Scientist: The target is a DUF695 domain-containing protein from Pseudooceanicola.

Target sequence: MLGFIFGRKAPFAPPEDWQDLQVPGPSGLRLTVNRALETWDKRFDFGVLLRIRLARPNGPDPGPFQTRLLALGAPEGRALLAAVLAETDGWVFYCYSVSLHEAQTLQEALTGEFPGPAVAISVERDNFWQVYRELLTS

Starting minibinder: GEKRLPLGRDGDRIYYLVYDPDKKSRGDKVDVSAYYYDPDDGKTYKLATFRTSEDFLENNRESLFNLARD

Backbone model:
């Protein structure tokens, strides 16, 4: 899961290839996705999906939110960001975590920092990254 | 043609993967389907599809079995 080099943790550095795609449908939603993860075999270490919905206008701005999300998820490879879907009413962040416990820890941290109904988080098991694959193929 | 890669048995369920080594995309990647067969009802259930290399499948059977039966 996390690597070690001569008695210290190696930096967590998933591969990156961020692309903007237009999701088929009547609204033409924009998806920003890390396509490098599609064939990154270590993705199977991250079997728990968090869907994080930000509602406008009362939710946090997505840029600052993403910065905090990445900071909270980076230690110990707690979570990695796979995709961001821009919807009419807000945004959905798709993150994968190593375990239910780590996903719930991240969920608690985010809801503590961004209280209120404008940030909604669901957690589910997705061992084979089926939700991510559906984003790429729909 | 299609290849079946057995993963293991967990109780009555028999877990396996299916892929076609002749249908690669982007170098060495194949589309893989994961299944289990349940002898109690005689039916096969599809668990997932994903893309990976044939080498990963052959070298990580136990890990894939654990993911499939989780």
């Amino acid at each position: 899961m996390l690597g070690f080099i001569f008695g210290r943790k190696a930096p967590f550095a998933p591969p990156e290839d961020w692309q903007d795609l237009q999701v088929p449908g009547p609204s033409g939603l924009r998806l920003t996705v890390n396509r490098a993860l599609e064939t990154w075999d270590k993705r199977f270490d991250f079997g728990v999906l968090l869907r994080i919905r930000l509602a406008r206008p009362n939710g946090p701005d997505p840029g600052p939110f993403q910065t905090r999300l990445l900071a909270l998820g980076a230690p110990e490879g707690r979570a990695l960001l796979a995709a961001v879907l821009a919807e009419t009413d807000g945004w959905v962040f798709y993150c994968y975590s190593v375990s239910l416990h780590e996903a719930q820890t991240l969920q608690e941290a985010l809801t503590g920092e961004f209280p209120g109904p404008a940030v909604a988080i669901s957690v589910e098991r997705d061992n084979f990254w089926q939700v991510y694959r559906e984003l790429l193929t729909s | 043609g299609e290849k079946r890669l057995p993963l293991g048995r967990d109780g009555d369920r028999i877990y396996y993967l299916v892929y076609d080594p002749d249908k690669k995309s982007r170098g060495d990647k194949v589309d893989v389907s994961a299944y289990y067969y349940d002898p109690d009802d005689g039916k096969t259930y599809k668990l997932a599809t994903f893309r990976t290399s044939e080498d990963f499948l052959e070298n990580n059977r136990e890990s894939l079995f654990n993911l499939a039966r989780d």

Every structure and binding effect here is computed rather than measured.

Does L to N at binder position 67 raise, lower or preserve binding?

Colleague: It lowers predicted binding, so the starting design remains the incumbent. L67, on the binder's helix, rests against the target's F44, N127 and F128. Asparagine keeps the backbone hydrogen bond to N127 and adds one to F44's backbone, but no longer packs against F44. A polar amide probably suits these aromatic neighbors less than leucine does.

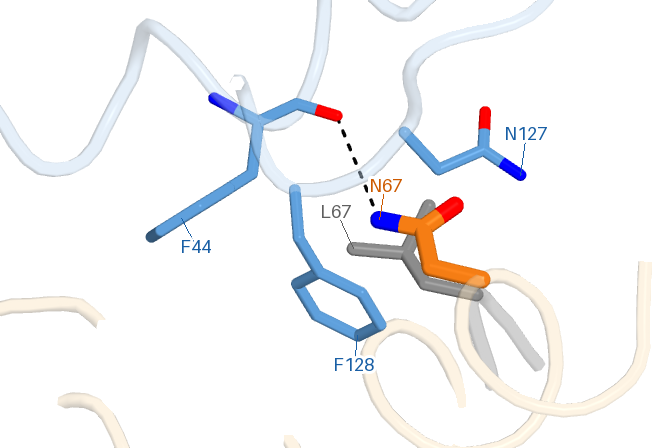
L to N at position 67 near the target's F44, N127 and F128, with the old side chain gray, the new one orange and target residues blue. Each close-up shows one of several predicted models, with close polar atoms joined by dashes; only those that persist from model to model count as bonds in the text.

Scientist: Is A to L at position 34 harmful or helpful to the complex?

Colleague: Helpful, by prediction, and this mutant becomes the incumbent. Alanine, on the binder's third strand, has no steady contact with the target. Leucine reaches the target's F128, plausibly burying more of that hydrophobic ring.

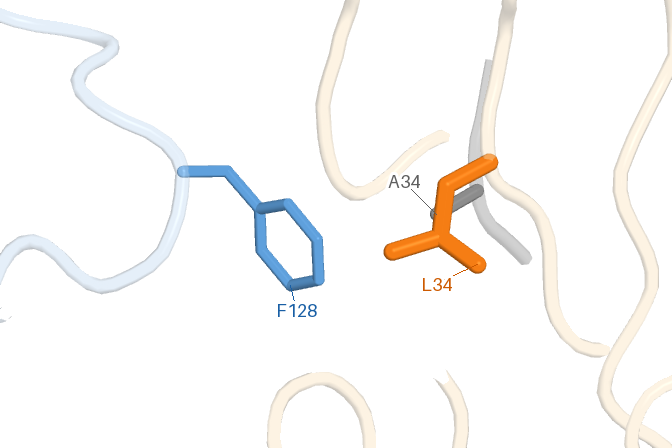
A to L at position 34, with the target's F128.

Scientist: Does L to W at position 67 give the target a stronger partner than the incumbent?

Colleague: No, a far weaker one is predicted. Leucine fits against the target's N127 and F128, whereas the tryptophan mutant has no reliable bound structure. Its large rings may not fit, but there are no trustworthy contacts to confirm that.

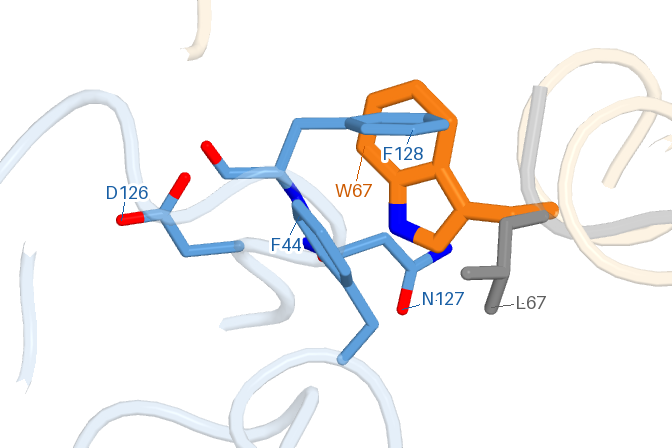
L to W at position 67, overlaid on the earlier design's pose, with the target's F44, D126, N127 and F128.

Scientist: What do T to A at position 52 and F to Y at position 56 do to binding?

Colleague: They raise predicted binding, and both carry forward. Alanine gives up threonine's hydrogen bond to the target's D41, while tyrosine lies against D41 and F44 as phenylalanine did. The binder's S53 gains hydrogen bonds to D41 and its K29 gains one to the target's T39 backbone, although its D31 loses a salt bridge to R133. The new bonds may outweigh the losses, but neither edit can be credited alone.

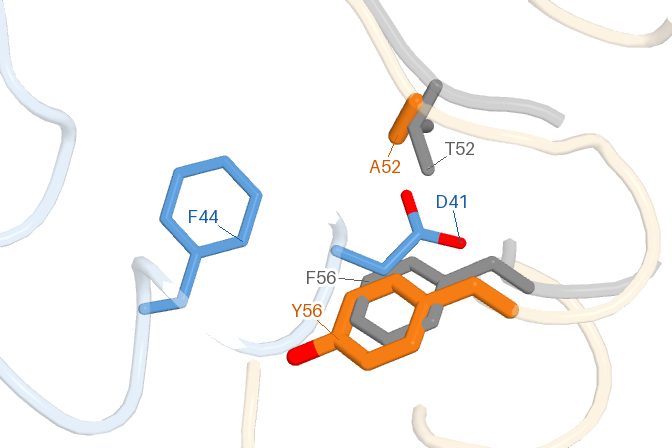
T to A at position 52 and F to Y at position 56, with the target's D41 and F44.

Scientist: Do R to Y at position 26 and T to Y at position 49 help or harm?

Colleague: They are predicted to harm. The binder's loop residue R26 forms a salt bridge with the target's E38, despite sitting near the positive R35; tyrosine just leans on T39. On the fourth strand, T49 hydrogen-bonds to the target's Q130 backbone and R133, while tyrosine only packs against R133. The binder's K29 also loses its bond to T39. Trading polar links for bulk seems costly here.

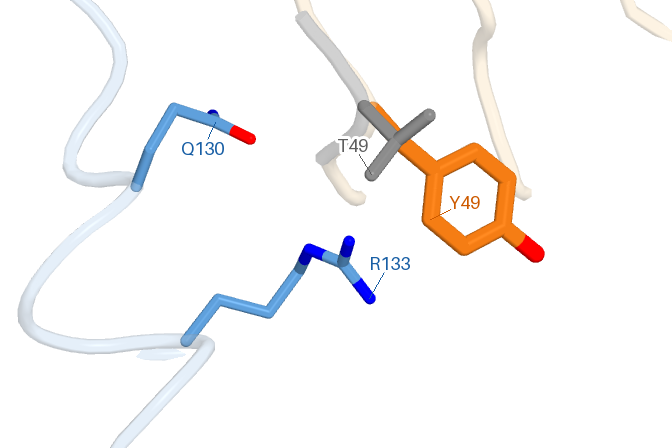
T to Y at position 49, with the target's Q130 and R133.

Scientist: Do F to L at position 50 and R to M at position 51 make a stronger partner?

Colleague: No, a weaker one in the prediction. The binder's F50 spans the target's F44 and F128, but leucine reaches only F44. Methionine keeps position 51's backbone bond to the target's R43 and shifts its packing from T39 to E38. Although the binder's D31 regains its salt bridge, losing the F128 contact may matter more. The two effects cannot be separated.

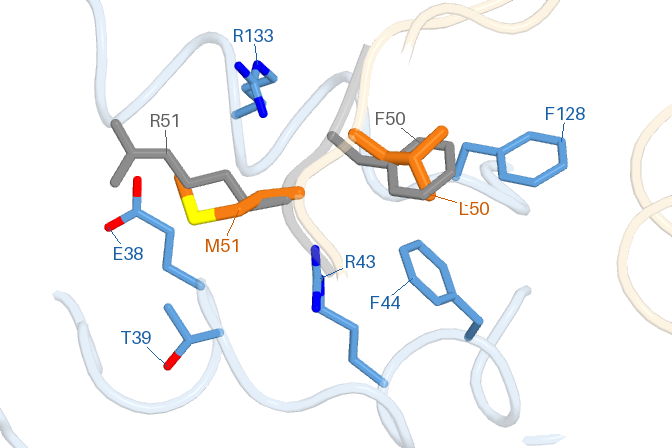
F to L at position 50 and R to M at position 51, with the target's E38, T39, R43, F44, F128 and R133.

Scientist: On the present incumbent, does L to N at position 67 raise, lower or preserve binding?

Colleague: It lowers computed binding again. Both residues touch the target's N127 and F128 and keep the backbone bond, so the contacts alone don't explain it. Leucine's nonpolar surface may simply be the better match.

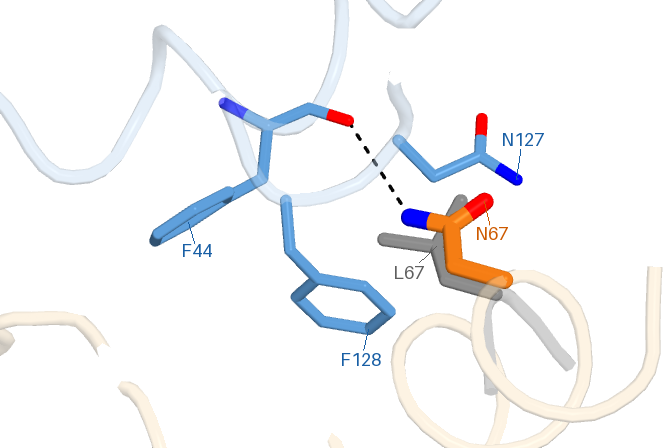
L to N at position 67, with the target's F44, N127 and F128.

Scientist: Is L to H at position 67 harmful or helpful?

Colleague: Very harmful, the prediction says. Leucine's seat against the target's N127 and F128 gives way to a complex that cannot be modelled with confidence. A rigid, polar ring may be wrong in both shape and chemistry.

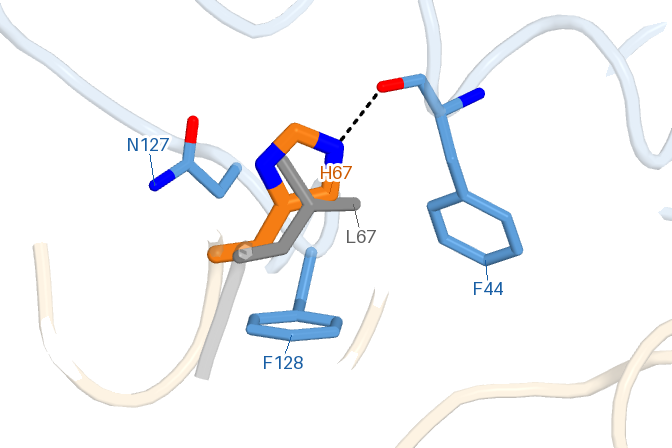
L to H at position 67, with the target's F44, N127 and F128.

Scientist: Would F to Y at position 50 with L to E at position 67 give a stronger partner?

Colleague: No, a much weaker one is expected, with no dependable binding arrangement. Both original residues pack against the target's F128, and F50 also meets F44. A hydroxyl and a charge could each be costly to bury there, though their shares are unknown.

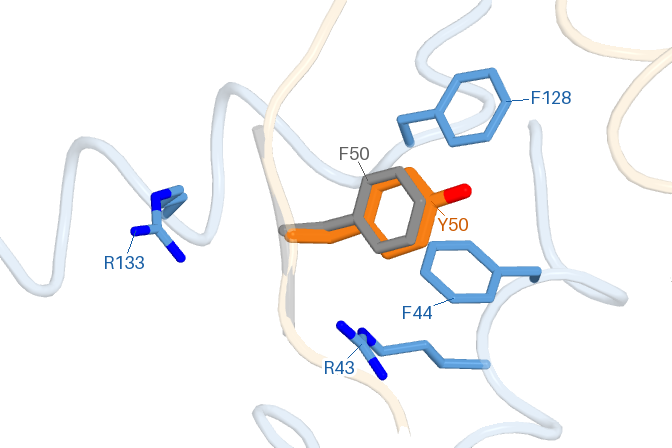
F to Y at position 50, overlaid on the earlier design's pose, with the target's R43, F44, F128 and R133.

Scientist: What does Y to H at position 56 do to binding?

Colleague: It lowers it in the prediction. Tyrosine, on the binder's helix, covers the target's D41 and F44, while histidine keeps only D41. The smaller, more polar ring probably leaves F44 less well covered.

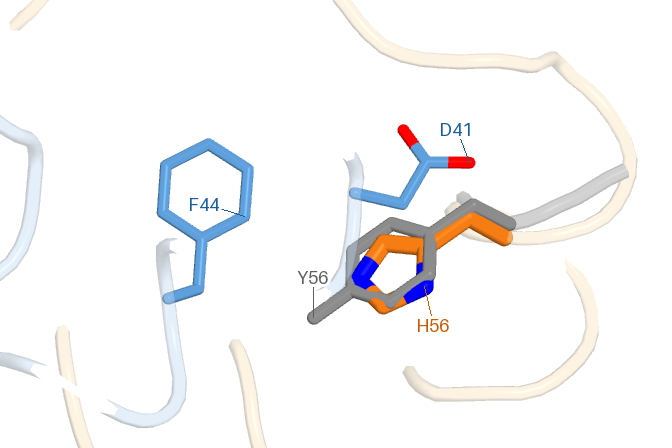
Y to H at position 56, with the target's D41 and F44.

Scientist: Are K to R at position 29 and R to Q at position 51 harmful or helpful?

Colleague: Harmful, as modelled. Arginine reproduces lysine's contacts with the target's T39 and its salt bridge to D41. Glutamine keeps the backbone bond to R43 but stops packing on T39. The binder's A48 and A68 also lose touch with the target's Q130 and F128, respectively. That hints at position 51, without isolating it.

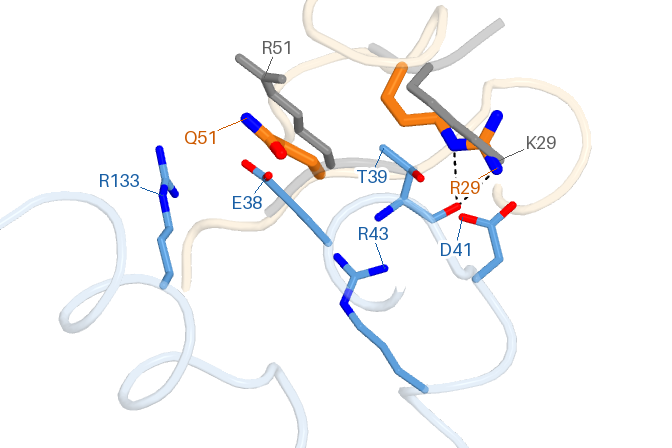
K to R at position 29 and R to Q at position 51, with the target's E38, T39, D41, R43 and R133.

Scientist: Does S to K at position 63 give a stronger partner?

Colleague: Yes, a stronger one is predicted, and it becomes the incumbent. Serine, on the binder's helix, makes no lasting contact. Lysine's long, positive side chain reaches the target's D45, and that salt bridge likely explains the gain.

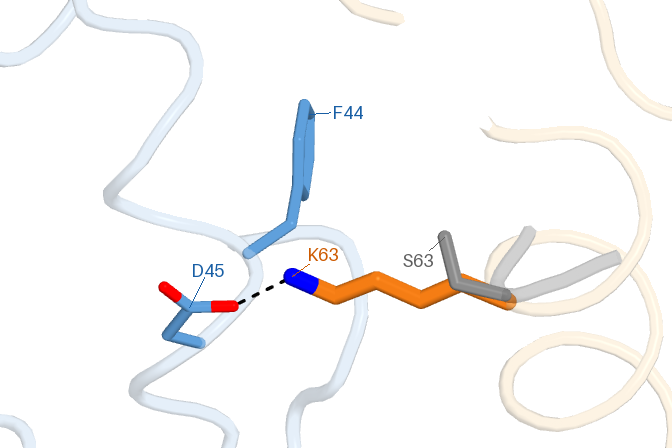
S to K at position 63, with the target's F44 and D45.

Scientist: Do A to V at position 48 and L to H at position 67 raise, lower or preserve binding?

Colleague: They lower predicted binding sharply. Valine keeps alanine's contacts with the target's F128 and Q130. Histidine keeps leucine's and adds a bond to the target's F44 backbone. The binder's T49 gains a backbone bond to R133, but its R51 and A68 slip off T39 and F128. Histidine is the likelier cause, since it was so damaging alone.

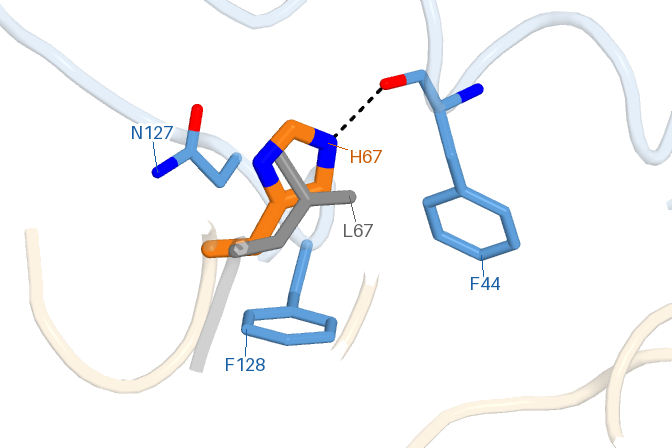
L to H at position 67, with the target's F44, N127 and F128.

Scientist: Do T to D at position 49 and R to L at position 51 harm or help?

Colleague: They help, by computation, and both join the incumbent. Aspartate keeps the backbone bond to the target's Q130 and packs against R133 instead of hydrogen-bonding to it. Leucine keeps the backbone bond to R43, gives up the T39 contact and replaces the E38 salt bridge with packing. Removing a positive charge near the target's R133 while adding a negative one may improve the electrostatics, though neither edit is isolated.

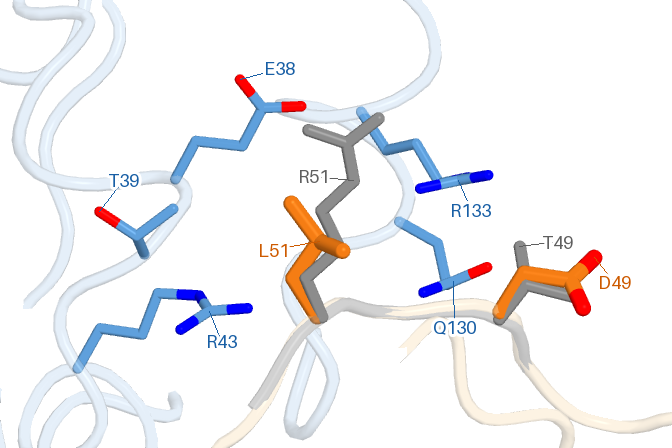
T to D at position 49 and R to L at position 51, with the target's E38, T39, R43, Q130 and R133.

Scientist: Is the mutant with A to N at position 48 a stronger partner?

Colleague: No, it is computed to be weaker. Alanine, on the fourth strand, tucks against the target's F128 and Q130; asparagine touches only F128. The binder's neighboring D49 switches its backbone bond from Q130 to R133 and stops packing on R133. The larger side chain may displace the strand.

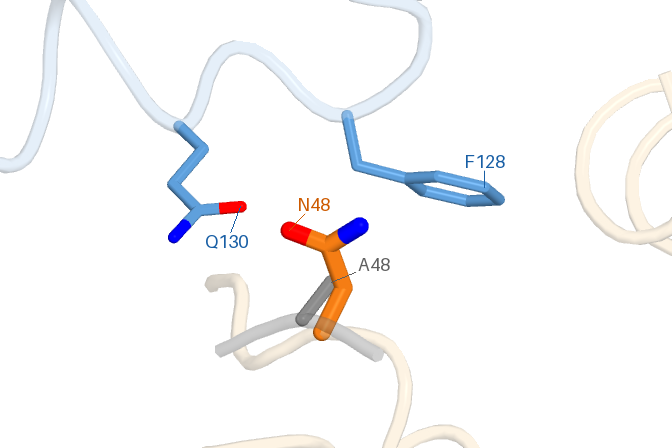
A to N at position 48, with the target's F128 and Q130.

Scientist: How does K to R at position 29 affect binding on its own?

Colleague: It preserves predicted binding, so the incumbent keeps lysine. Either positive side chain packs on the target's T39, bonds to its backbone and pairs with D41. This suggests glutamine at position 51 caused the earlier loss, although the surrounding design has since changed.

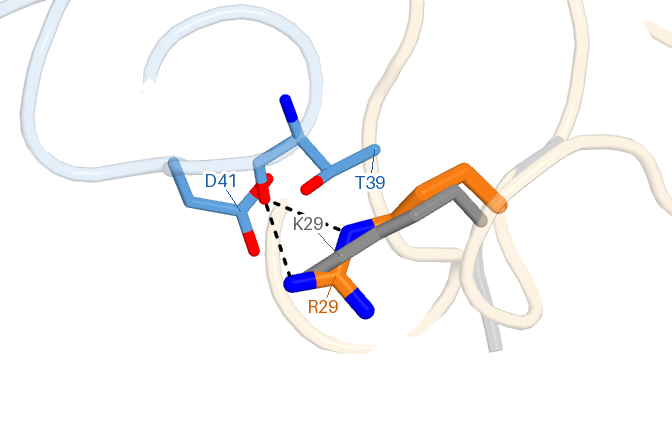
K to R at position 29, with the target's T39 and D41.

Scientist: Is L to P at position 47 harmful or helpful?

Colleague: Neither; it is predicted to be roughly neutral and isn't kept. Both residues only graze the target's Q130. Proline often disrupts strands, but this peripheral position appears to tolerate it.

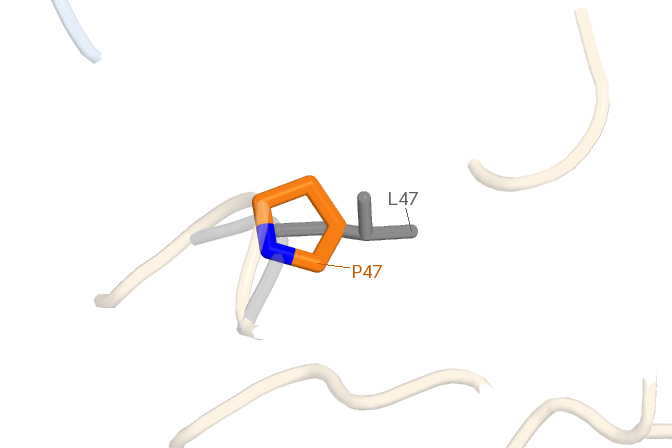
L to P at position 47, with no target residue close enough to draw.

Scientist: Do L to K at position 47 and Y to L at position 56 give a stronger partner?

Colleague: No, an equivalent one is expected, and the incumbent stays. Lysine likewise just brushes the target's Q130. Leucine at 56 retains contact with D41 and F44, suggesting that hydrophobic coverage of F44 matters more than an aromatic ring.

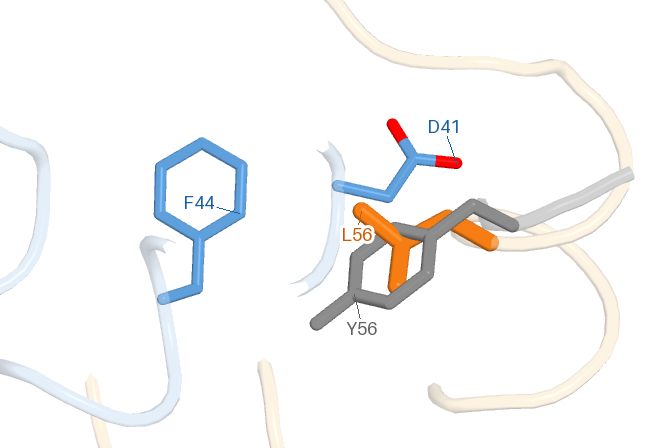
Y to L at position 56, with the target's D41 and F44.

Scientist: Does A to M at position 48 raise, lower or preserve binding?

Colleague: It lowers modelled binding. Methionine still meets the target's F128 and Q130, and the binder's L64 gains contact with F128, but its D49 no longer packs on R133. As with asparagine, extra bulk seems to disturb the neighboring residue.

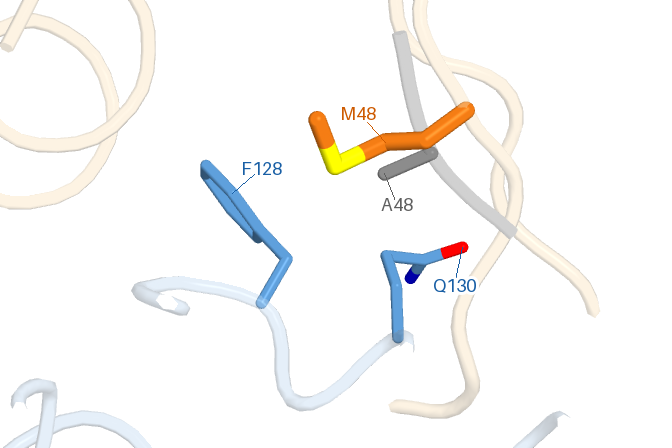
A to M at position 48, with the target's F128 and Q130.

Scientist: Which design is best overall?

Colleague: The incumbent carrying L34, D49, L51, A52, Y56 and K63. It has a confidently modelled interface and is predicted to bind far better than the start.

Final sequence: GEKRLPLGRDGDRIYYLVYDPDKKSRGDKVDVSLYYYDPDDGKTYKLADFLASEDYLENNREKLFNLARD

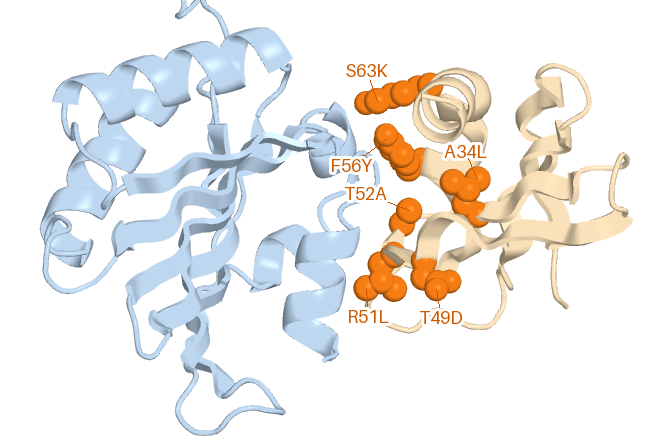
The whole final complex, with the target pale blue, the binder pale orange and side chains that differ from the start as orange spheres.

Scientist: What does this target want from a binder?

Colleague: The predictions favor hydrophobic cover for the target's F44 and F128: leucine at binder positions 34 and 67, phenylalanine at 50, tyrosine or perhaps leucine at 56, and small alanine at 48.

Around that core, they favor positive side chains at binder positions 29 and 63, facing the target's D41 and D45, and the pairing of D49 with L51 near its R133. Backbone bonds from binder positions 49, 51 and 67 reach the target's Q130, R43 and N127. The modelled interface also pairs the binder's R26 with E38, S53 with D41 and D70 with R125.

Position 47 appears tolerant. The predictions argue against polar or oversized residues at 67, added bulk at 48, histidine at 56 and, less certainly, replacing F50.